Substitutions in a nanobody designed against a Campylobacter ureolyticus toxin

The target was the RelE/ParE family toxin component of a toxin-antitoxin system from Campylobacter ureolyticus.

Target sequence: MIIYSSRFYKELENITAFILKDSQQRALKFSDELFLKIENIPNHPLAYPEYKDNEFIRKLIYKKYVIPFEILKDDIYILGIFKNNLWSK

Starting nanobody, numbered sequentially along the chain: QVQLQESGGGLVQPGGSLRLSCAASGDISGILIMGWYRQSPGKQRELVATITSSGRTSHVYSVKGRFTISRENAKNAWYLQMNSLKPEDTGVYYCHAWSLFSGESWGQGTQVTVSS

Computed backbone of the complex, before any changes:
Amino acid sequence: MIIYSSRFYKELENITAFILKDSQQRALKFSDELFLKIENIPNHPLAYPEYKDNEFIRKLIYKKYVIPFEILKDDIYILGIFKNNLWSK
Amino acid sequence: QVQLQESGGGLVQPGGSLRLSCAASGDISGILIMGWYRQSPGKQRELVATITSSGRTSHVYSVKGRFTISRENAKNAWYLQMNSLKPEDTGVYYCHAWSLFSGESWGQGTQVTVSS
Repeated sequence: MIIYSSRFYKELENITAFILKDSQQRALKFSDELFLKIENIPNHPLAYPEYKDNEFIRKLIYKKYVIPFEILKDDIYILGIFKNNLWSK
Repeated sequence: QVQLQESGGGLVQPGGSLRLSCAASGDISGILIMGWYRQSPGKQRELVATITSSGRTSHVYSVKGRFTISRENAKNAWYLQMNSLKPEDTGVYYCHAWSLFSGESWGQGTQVTVSS
């Protein structure tokens, strides 16, 4: 199961608000493609690289954004979404 | 903005069934993820189930085979069918949506009590 954190939703809201200033269609396309990429994580969760050499956190990269996630039992926890490398759990 | 209203909570015996409904109103065109959370006494709010705008569903392991999320696009509504209810399912159930235009929205919650 994919579990989206409140932090992810808030960070995504900030990113999409920025894209919306330019184009509603680009913001919709970005969000749709992002969710499709995230939904593929459970297919091969261990194929994703580790985040900052943390053995417990992996990352999906989509365009210029990093989506850190954890694997706990059969669940994928989506921890956030950010553009720089200052994210911390 | 998006407004969410839950209905269908109540008191039920163990093994019983309930169907929760969530109606969305306002600027609903941007809703891409819809779901149900619950908060049991003394615990943090936890995700129960999600359904995406593409129709993909996910359920937490503890409710698989017992609960089913669904949606009715014509009514801008989604549902949680809860079967084989256990006392552990007791809590406040919140509907939740994420919208491209307005971010997260939460309902006020509906109480579900599973007790003899």

All structures and binding effects described here were computed, and none was measured.

The first mutant, I33L in CDR1, was predicted to bind worse than its parent, the starting nanobody. Isoleucine had packed against the target's aromatic residues Y4 and F35, and leucine kept both while also reaching Y9. These contacts did not explain the decline. The two side chains have the same size but branch at different carbons, so shape may have mattered. I33 was retained.

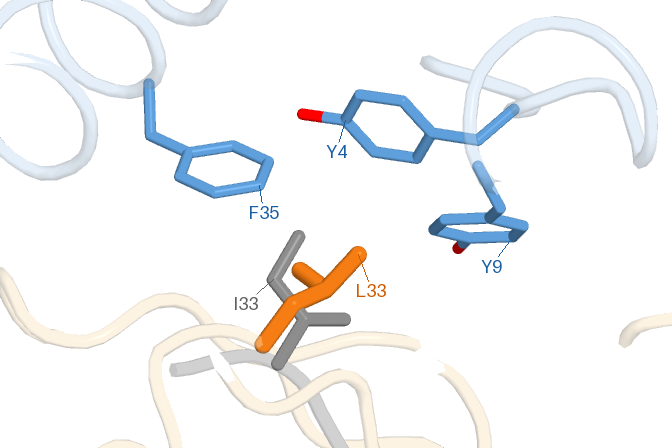
I33L beside target residues Y4, Y9 and F35, with the old side chain in gray, the new one in orange and the target's residues in blue. In every panel, a dashed line is a polar contact in that particular model; a bond that most other predictions lack is treated as absent in the text.

L100Q, in CDR3, was predicted to be damaging. Leucine had rested on T16, A27 and L28, a largely nonpolar patch on the target's helices. Glutamine stayed against T16, and its backbone formed a hydrogen bond to that residue, but it no longer met A27 or L28. A polar amide is a poor partner for such hydrocarbon side chains, and the new bond apparently did not repay the lost packing. The parent was unchanged.

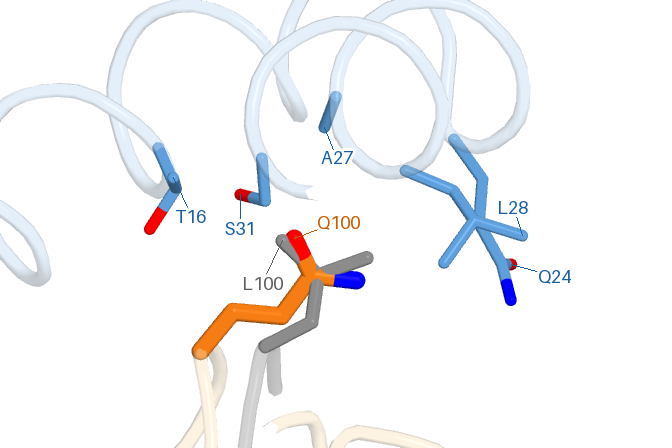
L100Q with target residues T16, Q24, A27, L28 and S31.

T52I, in CDR2, gave a far better predicted binder. Threonine had only grazed the target's E39, whereas isoleucine packed against F35, L36 and E39. Exchanging a hydroxyl for a larger hydrocarbon group probably let this position cover a hydrophobic stretch of helix. Other nanobody residues adjusted too: L32 reached the target's L28, S53 formed a hydrogen bond to D32, and R56 gained one to N40 while losing its salt bridge with E39. That salt bridge was evidently not essential in the model. This mutant became the parent.

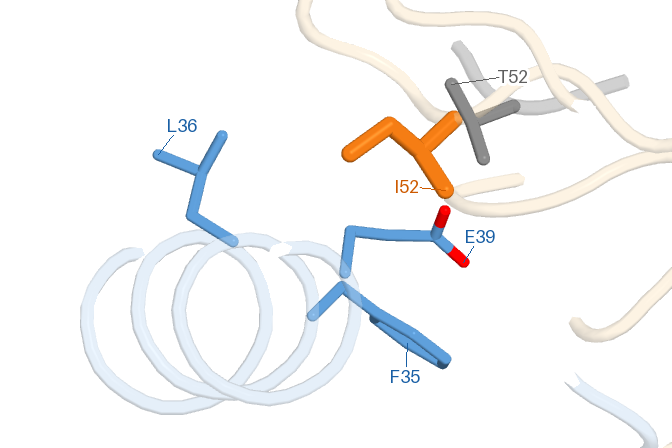
T52I with target residues F35, L36 and E39.

With I33V, the nanobody was predicted to bind worse. In the new parent, I33 lay against the target's Y4, Y9 and F35. Valine, shorter by one carbon, held only F35, and the nanobody's I52 also lost touch with L36. Together with the leucine result, this suggested that the aromatic cluster suited both the length and the branching of isoleucine, which stayed in place.

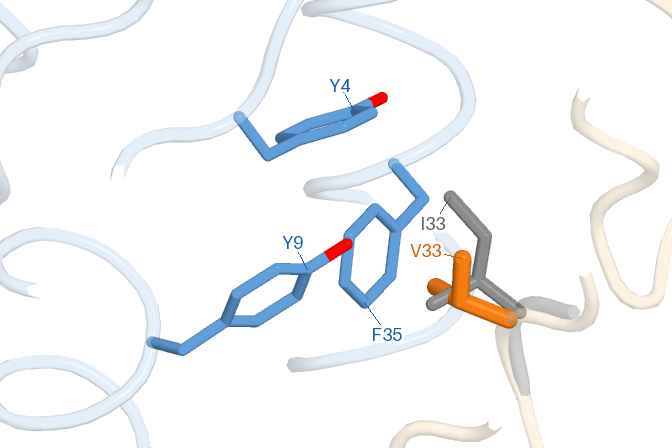
I33V with target residues Y4, Y9 and F35.

The neighbouring CDR1 substitution L32A was predicted to be advantageous. Leucine had packed on the target's L28, S31 and F35, and alanine kept only F35. Meanwhile the nanobody's W98, in CDR3, gained contact with S31. One interpretation is that leucine had crowded this part of the helix, and that trimming it let the tryptophan settle more closely. A residue can touch more of the target without helping the interface as a whole. A32 joined I52 in the parent.

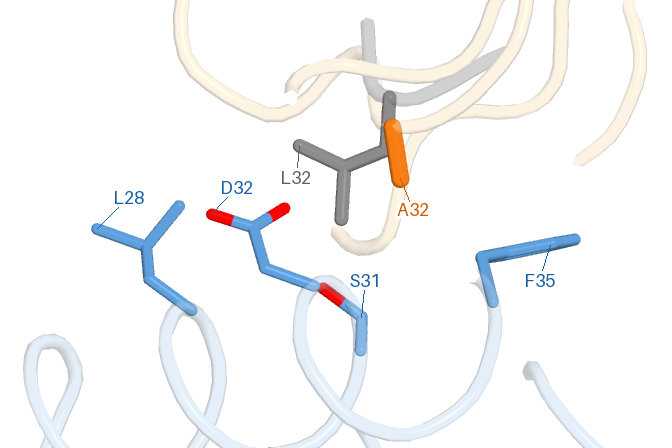
L32A with target residues L28, S31, D32 and F35.

H59F, in CDR2, was predicted to be tolerated, with essentially no change. Histidine and phenylalanine each only brushed M1 at the start of the target's first strand, so the polarity of the ring probably had little to act on. The nanobody's S58 lost its packing on M1, and W98 its packing on T16, without a clear cost. The substitution was not adopted.

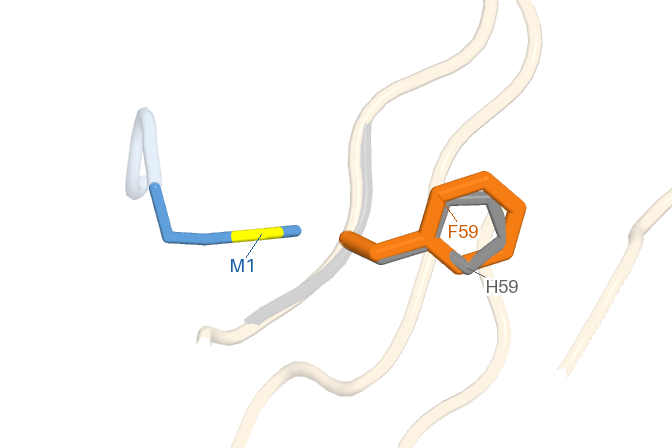
H59F with target residue M1.

I52T/S58N/W98Y, spanning CDR2 and CDR3, was predicted to bind far worse. Threonine at 52 gave up the packing on F35, L36 and E39 and barely reached the helix, while asparagine at 58 lay on M1 as serine had. W98 had covered the target's Y9, L12, E13, T16, S31 and F35 and formed a hydrogen bond to the backbone of Y9. Tyrosine kept that bond and added one to the backbone of E13, but lost T16, S31 and F35.

Elsewhere, the nanobody's A32 left F35, and the hydrogen bonds from S53 to D32 and from R56 to N40 disappeared. S54 and R56 instead bonded to the target's D32, the arginine also making a salt bridge. The new polar contacts apparently could not replace the lost packing. Undoing T52I was a likely contributor, although this mutant could not apportion the blame. The parent was kept.

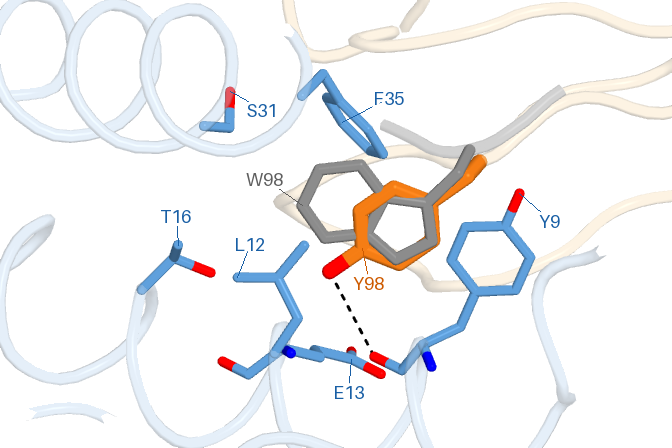
The W98Y substitution of this mutant, with target residues Y9, L12, E13, T16, S31 and F35.

A32L/L100F/E104G, in CDR1 and CDR3, was a far poorer predicted binder. In the parent, A32 touched the target's F35, L100 packed on T16, L20, A27 and L28, and E104 lay against Y9. The mutant could not be placed reliably on the target, so its contacts were unknown. Extra bulk at 32 and 100 might have crowded the area around L28, and glycine might have loosened CDR3 while removing a contact with Y9. None of these substitutions was carried forward.

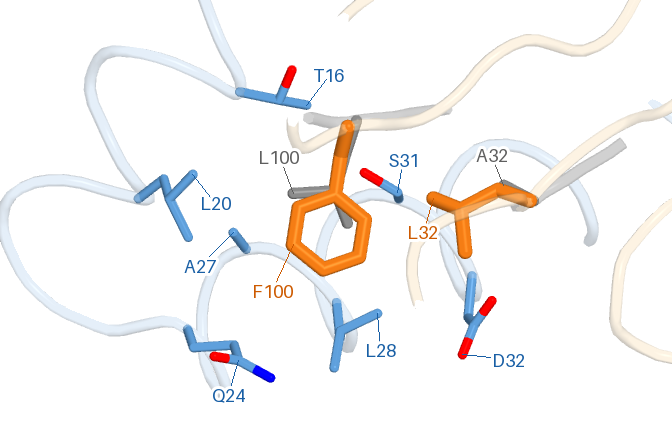
L100F and A32L with target residues T16, L20, Q24, A27, L28, S31 and D32.

W98Y on its own was predicted to be damaging. Tyrosine still packed on the target's Y9, L12, E13 and F35, but it missed T16 and S31, and the hydrogen bond moved from the backbone of Y9 to that of E13. The nanobody's S54 picked up contact with L36. A single ring probably could not span the space between the helices as fully as tryptophan's fused rings did. The decline was smaller than for I52T/S58N/W98Y, implying that the CDR2 changes had added to that loss. W98 remained.

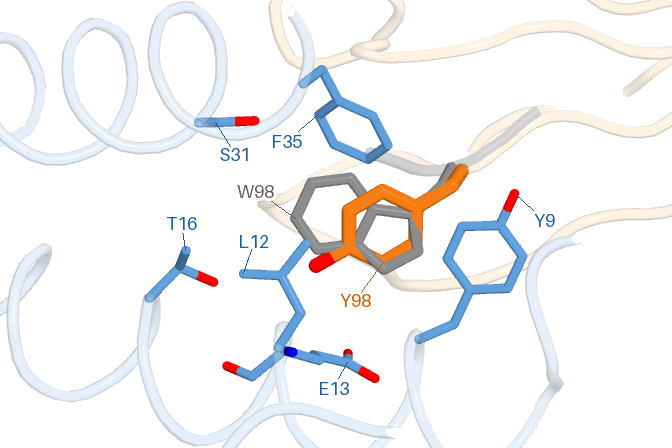
W98Y with target residues Y9, L12, E13, T16, S31 and F35.

S53N/H59F/L100I, in CDR2 and CDR3, was predicted to bind better. Asparagine at 53 preserved serine's hydrogen bond to the target's D32 and also packed against it, as its longer side chain allowed. F59 again only skimmed M1, and the nanobody's S58 lost its packing there. Isoleucine at 100 kept T16, A27 and L28 but not L20. Since H59F had been neutral alone, the benefit more plausibly came from position 53, position 100 or the combination, but neither S53N nor L100I was tested singly. All three substitutions entered the parent.

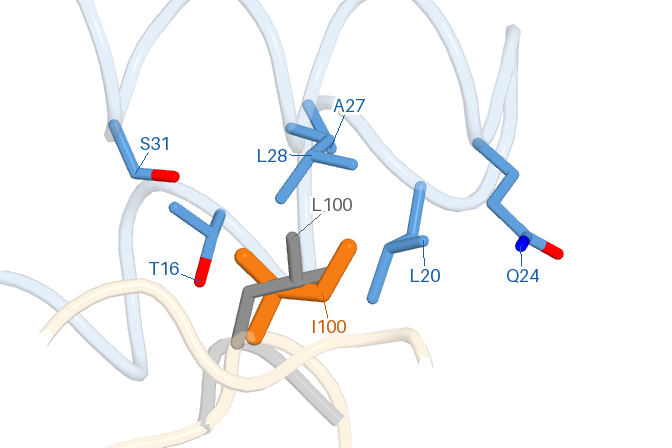
The L100I substitution of this mutant, with target residues T16, L20, Q24, A27, L28 and S31.

I52R/S58R/W98Q, in the same two loops, was predicted to be severely damaging. No dependable bound structure emerged. In the parent, I52 covered the target's F35, L36 and E39, S58 lay loosely near M1, I2 and E39, and W98 bridged the helices from Y9 to F35. Arginines might seem good partners for the acidic E39, but this mutant replaced major hydrophobic contacts with charged or polar groups, which are costly to bury. That was a likely cause, and the parent stood.

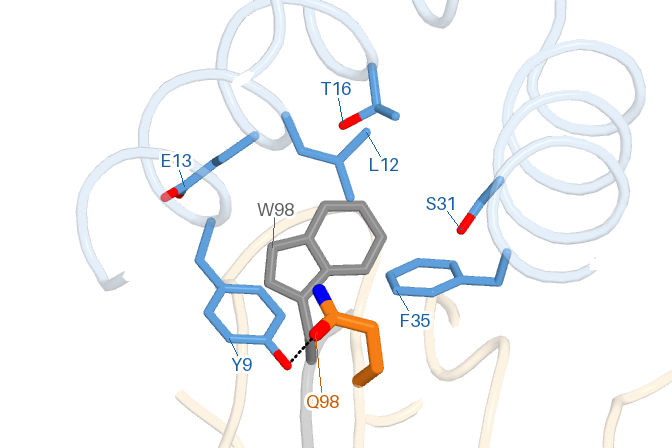
The W98Q substitution of this mutant, with target residues Y9, L12, E13, T16, S31 and F35.

For I52M/W98L/E104Y, binding was predicted to be far worse, again without a trustworthy placement on the target. Methionine and leucine kept positions 52 and 98 hydrophobic, but methionine is unbranched and flexible, and leucine has neither the broad face nor the hydrogen bond donor of tryptophan's ring. Tyrosine at 104 put a bulky ring where glutamate had met the target's Y9. Hydrophobic character alone seemed insufficient, though the individual effects could not be separated. The mutant was dropped.

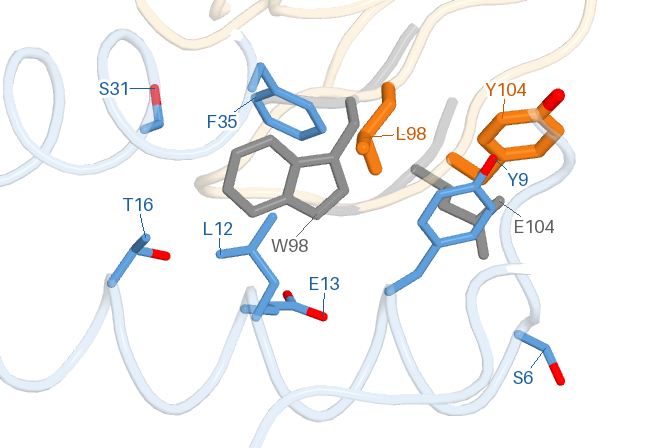
W98L and E104Y with target residues S6, Y9, L12, E13, T16, S31 and F35.

I33L/F59H/I100L, with a substitution in each CDR, gave a poorer predicted binder. Leucine at 33 held the target's Y4 and F35 but lost Y9, and histidine at 59 stayed at the fringe of M1. Leucine at 100 regained L20, while the nanobody's W98 lost T16. The result agreed with the earlier cost of I33L, so it did not establish that isoleucine was preferable to leucine at 100. The parent kept I33, F59 and I100.

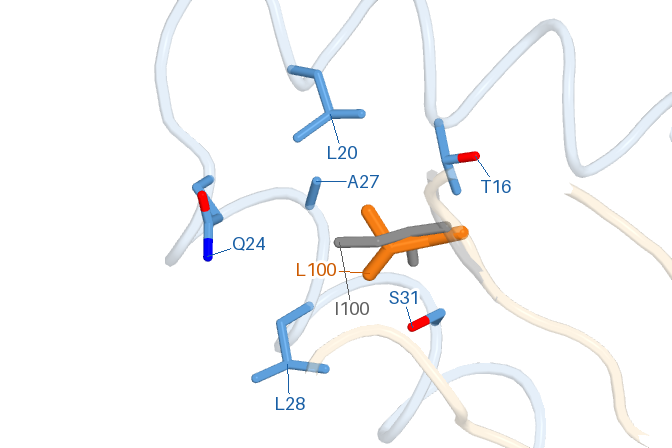
The I100L substitution of this mutant, with target residues T16, L20, Q24, A27, L28 and S31.

S29G, in CDR1, was predicted to be neutral. Serine had made only glancing contact with the target's Q24 and L28, and glycine remained marginally near L28. A side chain at the rim of the interface presumably had little to lose. S29 was left as it was.

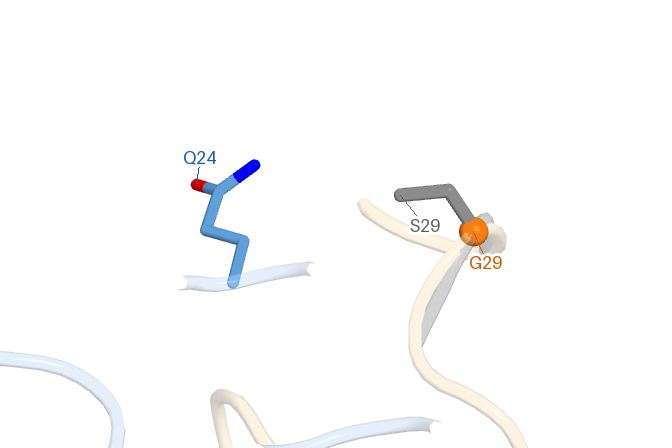
S29G with target residue Q24.

S58D, in CDR2, was predicted to be tolerated, performing about as well as the parent. Serine had sat loosely beside the target's M1, I2 and E39. Aspartate packed on M1 and formed a hydrogen bond to the backbone of I2, but it also brought a negative charge close to E39. The new contacts and the repulsion may have cancelled, and the substitution was not kept.

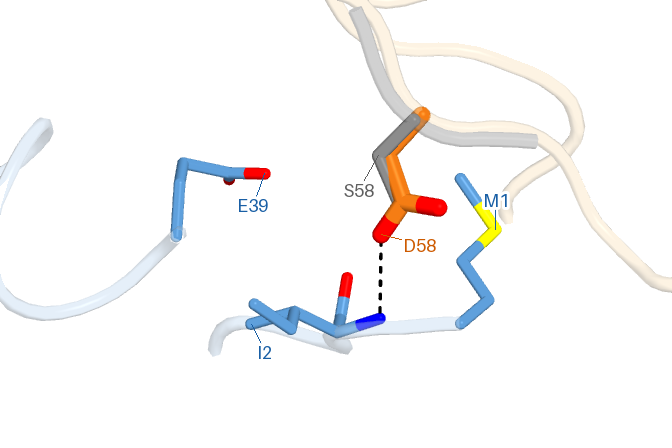
S58D with target residues M1, I2 and E39.

N53I/S54A/F59R, all in CDR2, was predicted to bind worse. Isoleucine at 53 could not form asparagine's hydrogen bond to the target's D32 and hardly touched it. Alanine at 54 packed on L36, which serine had only grazed, but the nanobody's I52 lost that same residue. Arginine at 59 found no stable partner, and R56 lost its hydrogen bonds to N40 and the backbone of E39. The loss of these polar links plausibly explained the decline, without singling out one substitution. The parent was retained.

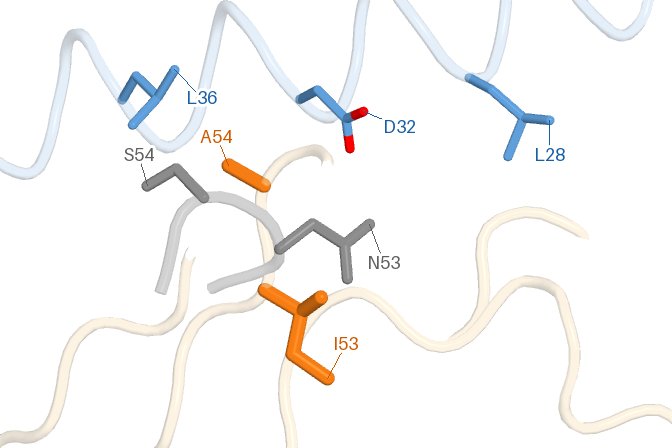
N53I and S54A with target residues L28, D32 and L36.

W98L alone was predicted to be strongly damaging. Leucine still touched the target's Y9 and F35, but lost L12, E13, T16, S31 and the hydrogen bond to the backbone of Y9. The nanobody's I100 gained contact with S31 and a backbone hydrogen bond to T16, and F101 reached L28, yet these adjustments apparently could not make up for the missing rings. This substitution could by itself have accounted for much of the decline in I52M/W98L/E104Y. Tryptophan was kept.

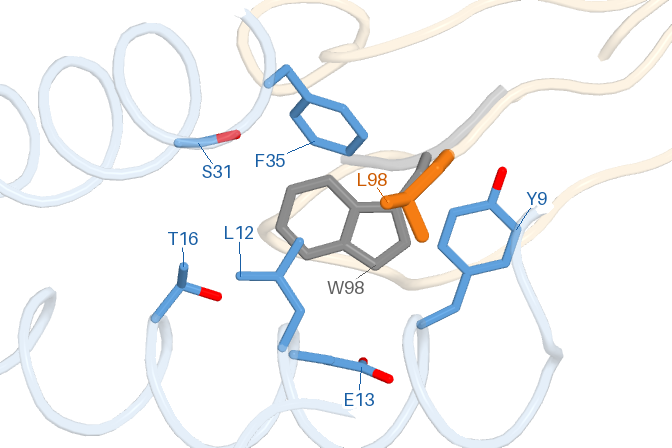
W98L with target residues Y9, L12, E13, T16, S31 and F35.

The best design overall was therefore L32A/T52I/S53N/H59F/L100I. It was predicted to bind far better than the starting nanobody, and its interface was modelled with confidence.

Final sequence: QVQLQESGGGLVQPGGSLRLSCAASGDISGIAIMGWYRQSPGKQRELVATIINSGRTSFVYSVKGRFTISRENAKNAWYLQMNSLKPEDTGVYYCHAWSIFSGESWGQGTQVTVSS

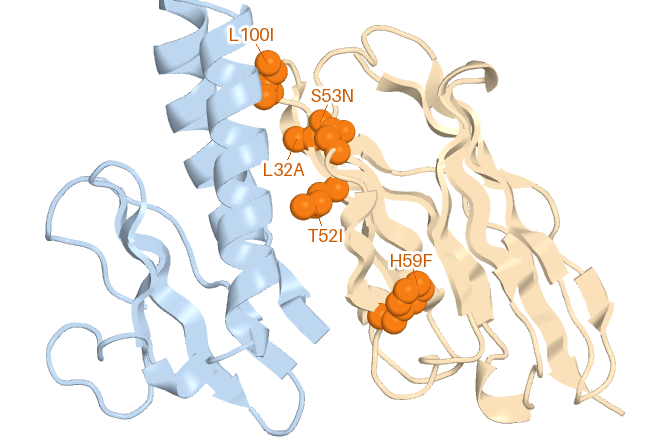
The whole final complex, with the target in pale blue, the nanobody in pale orange and the side chains that differ from the start as orange spheres.

For this target, the predictions favored closely fitted hydrophobic side chains around Y9 and F35. That meant tryptophan at nanobody position 98 to span the helices and bond to the backbone of Y9, isoleucine at 33 against Y4, Y9 and F35, and isoleucine at 52 against F35, L36 and E39. They also favored a small residue at 32 and an aliphatic one, isoleucine or leucine, at 100 over T16, A27 and L28.

Polar contacts appeared useful beside this core, with N53 bonding to the target's D32 and R56 to E39 and N40. The nanobody's framework residue L47 packed on M1 and I3, H96 and E104 on Y9, and F101 on L20 and Q24, though none was varied alone. Positions 29, 58 and 59 tolerated the single substitutions tried. The predictions argued against shrinking W98, shortening or reshaping I33, restoring bulk at 32, and giving up hydrophobic packing at 52 or 100 for polar side chains.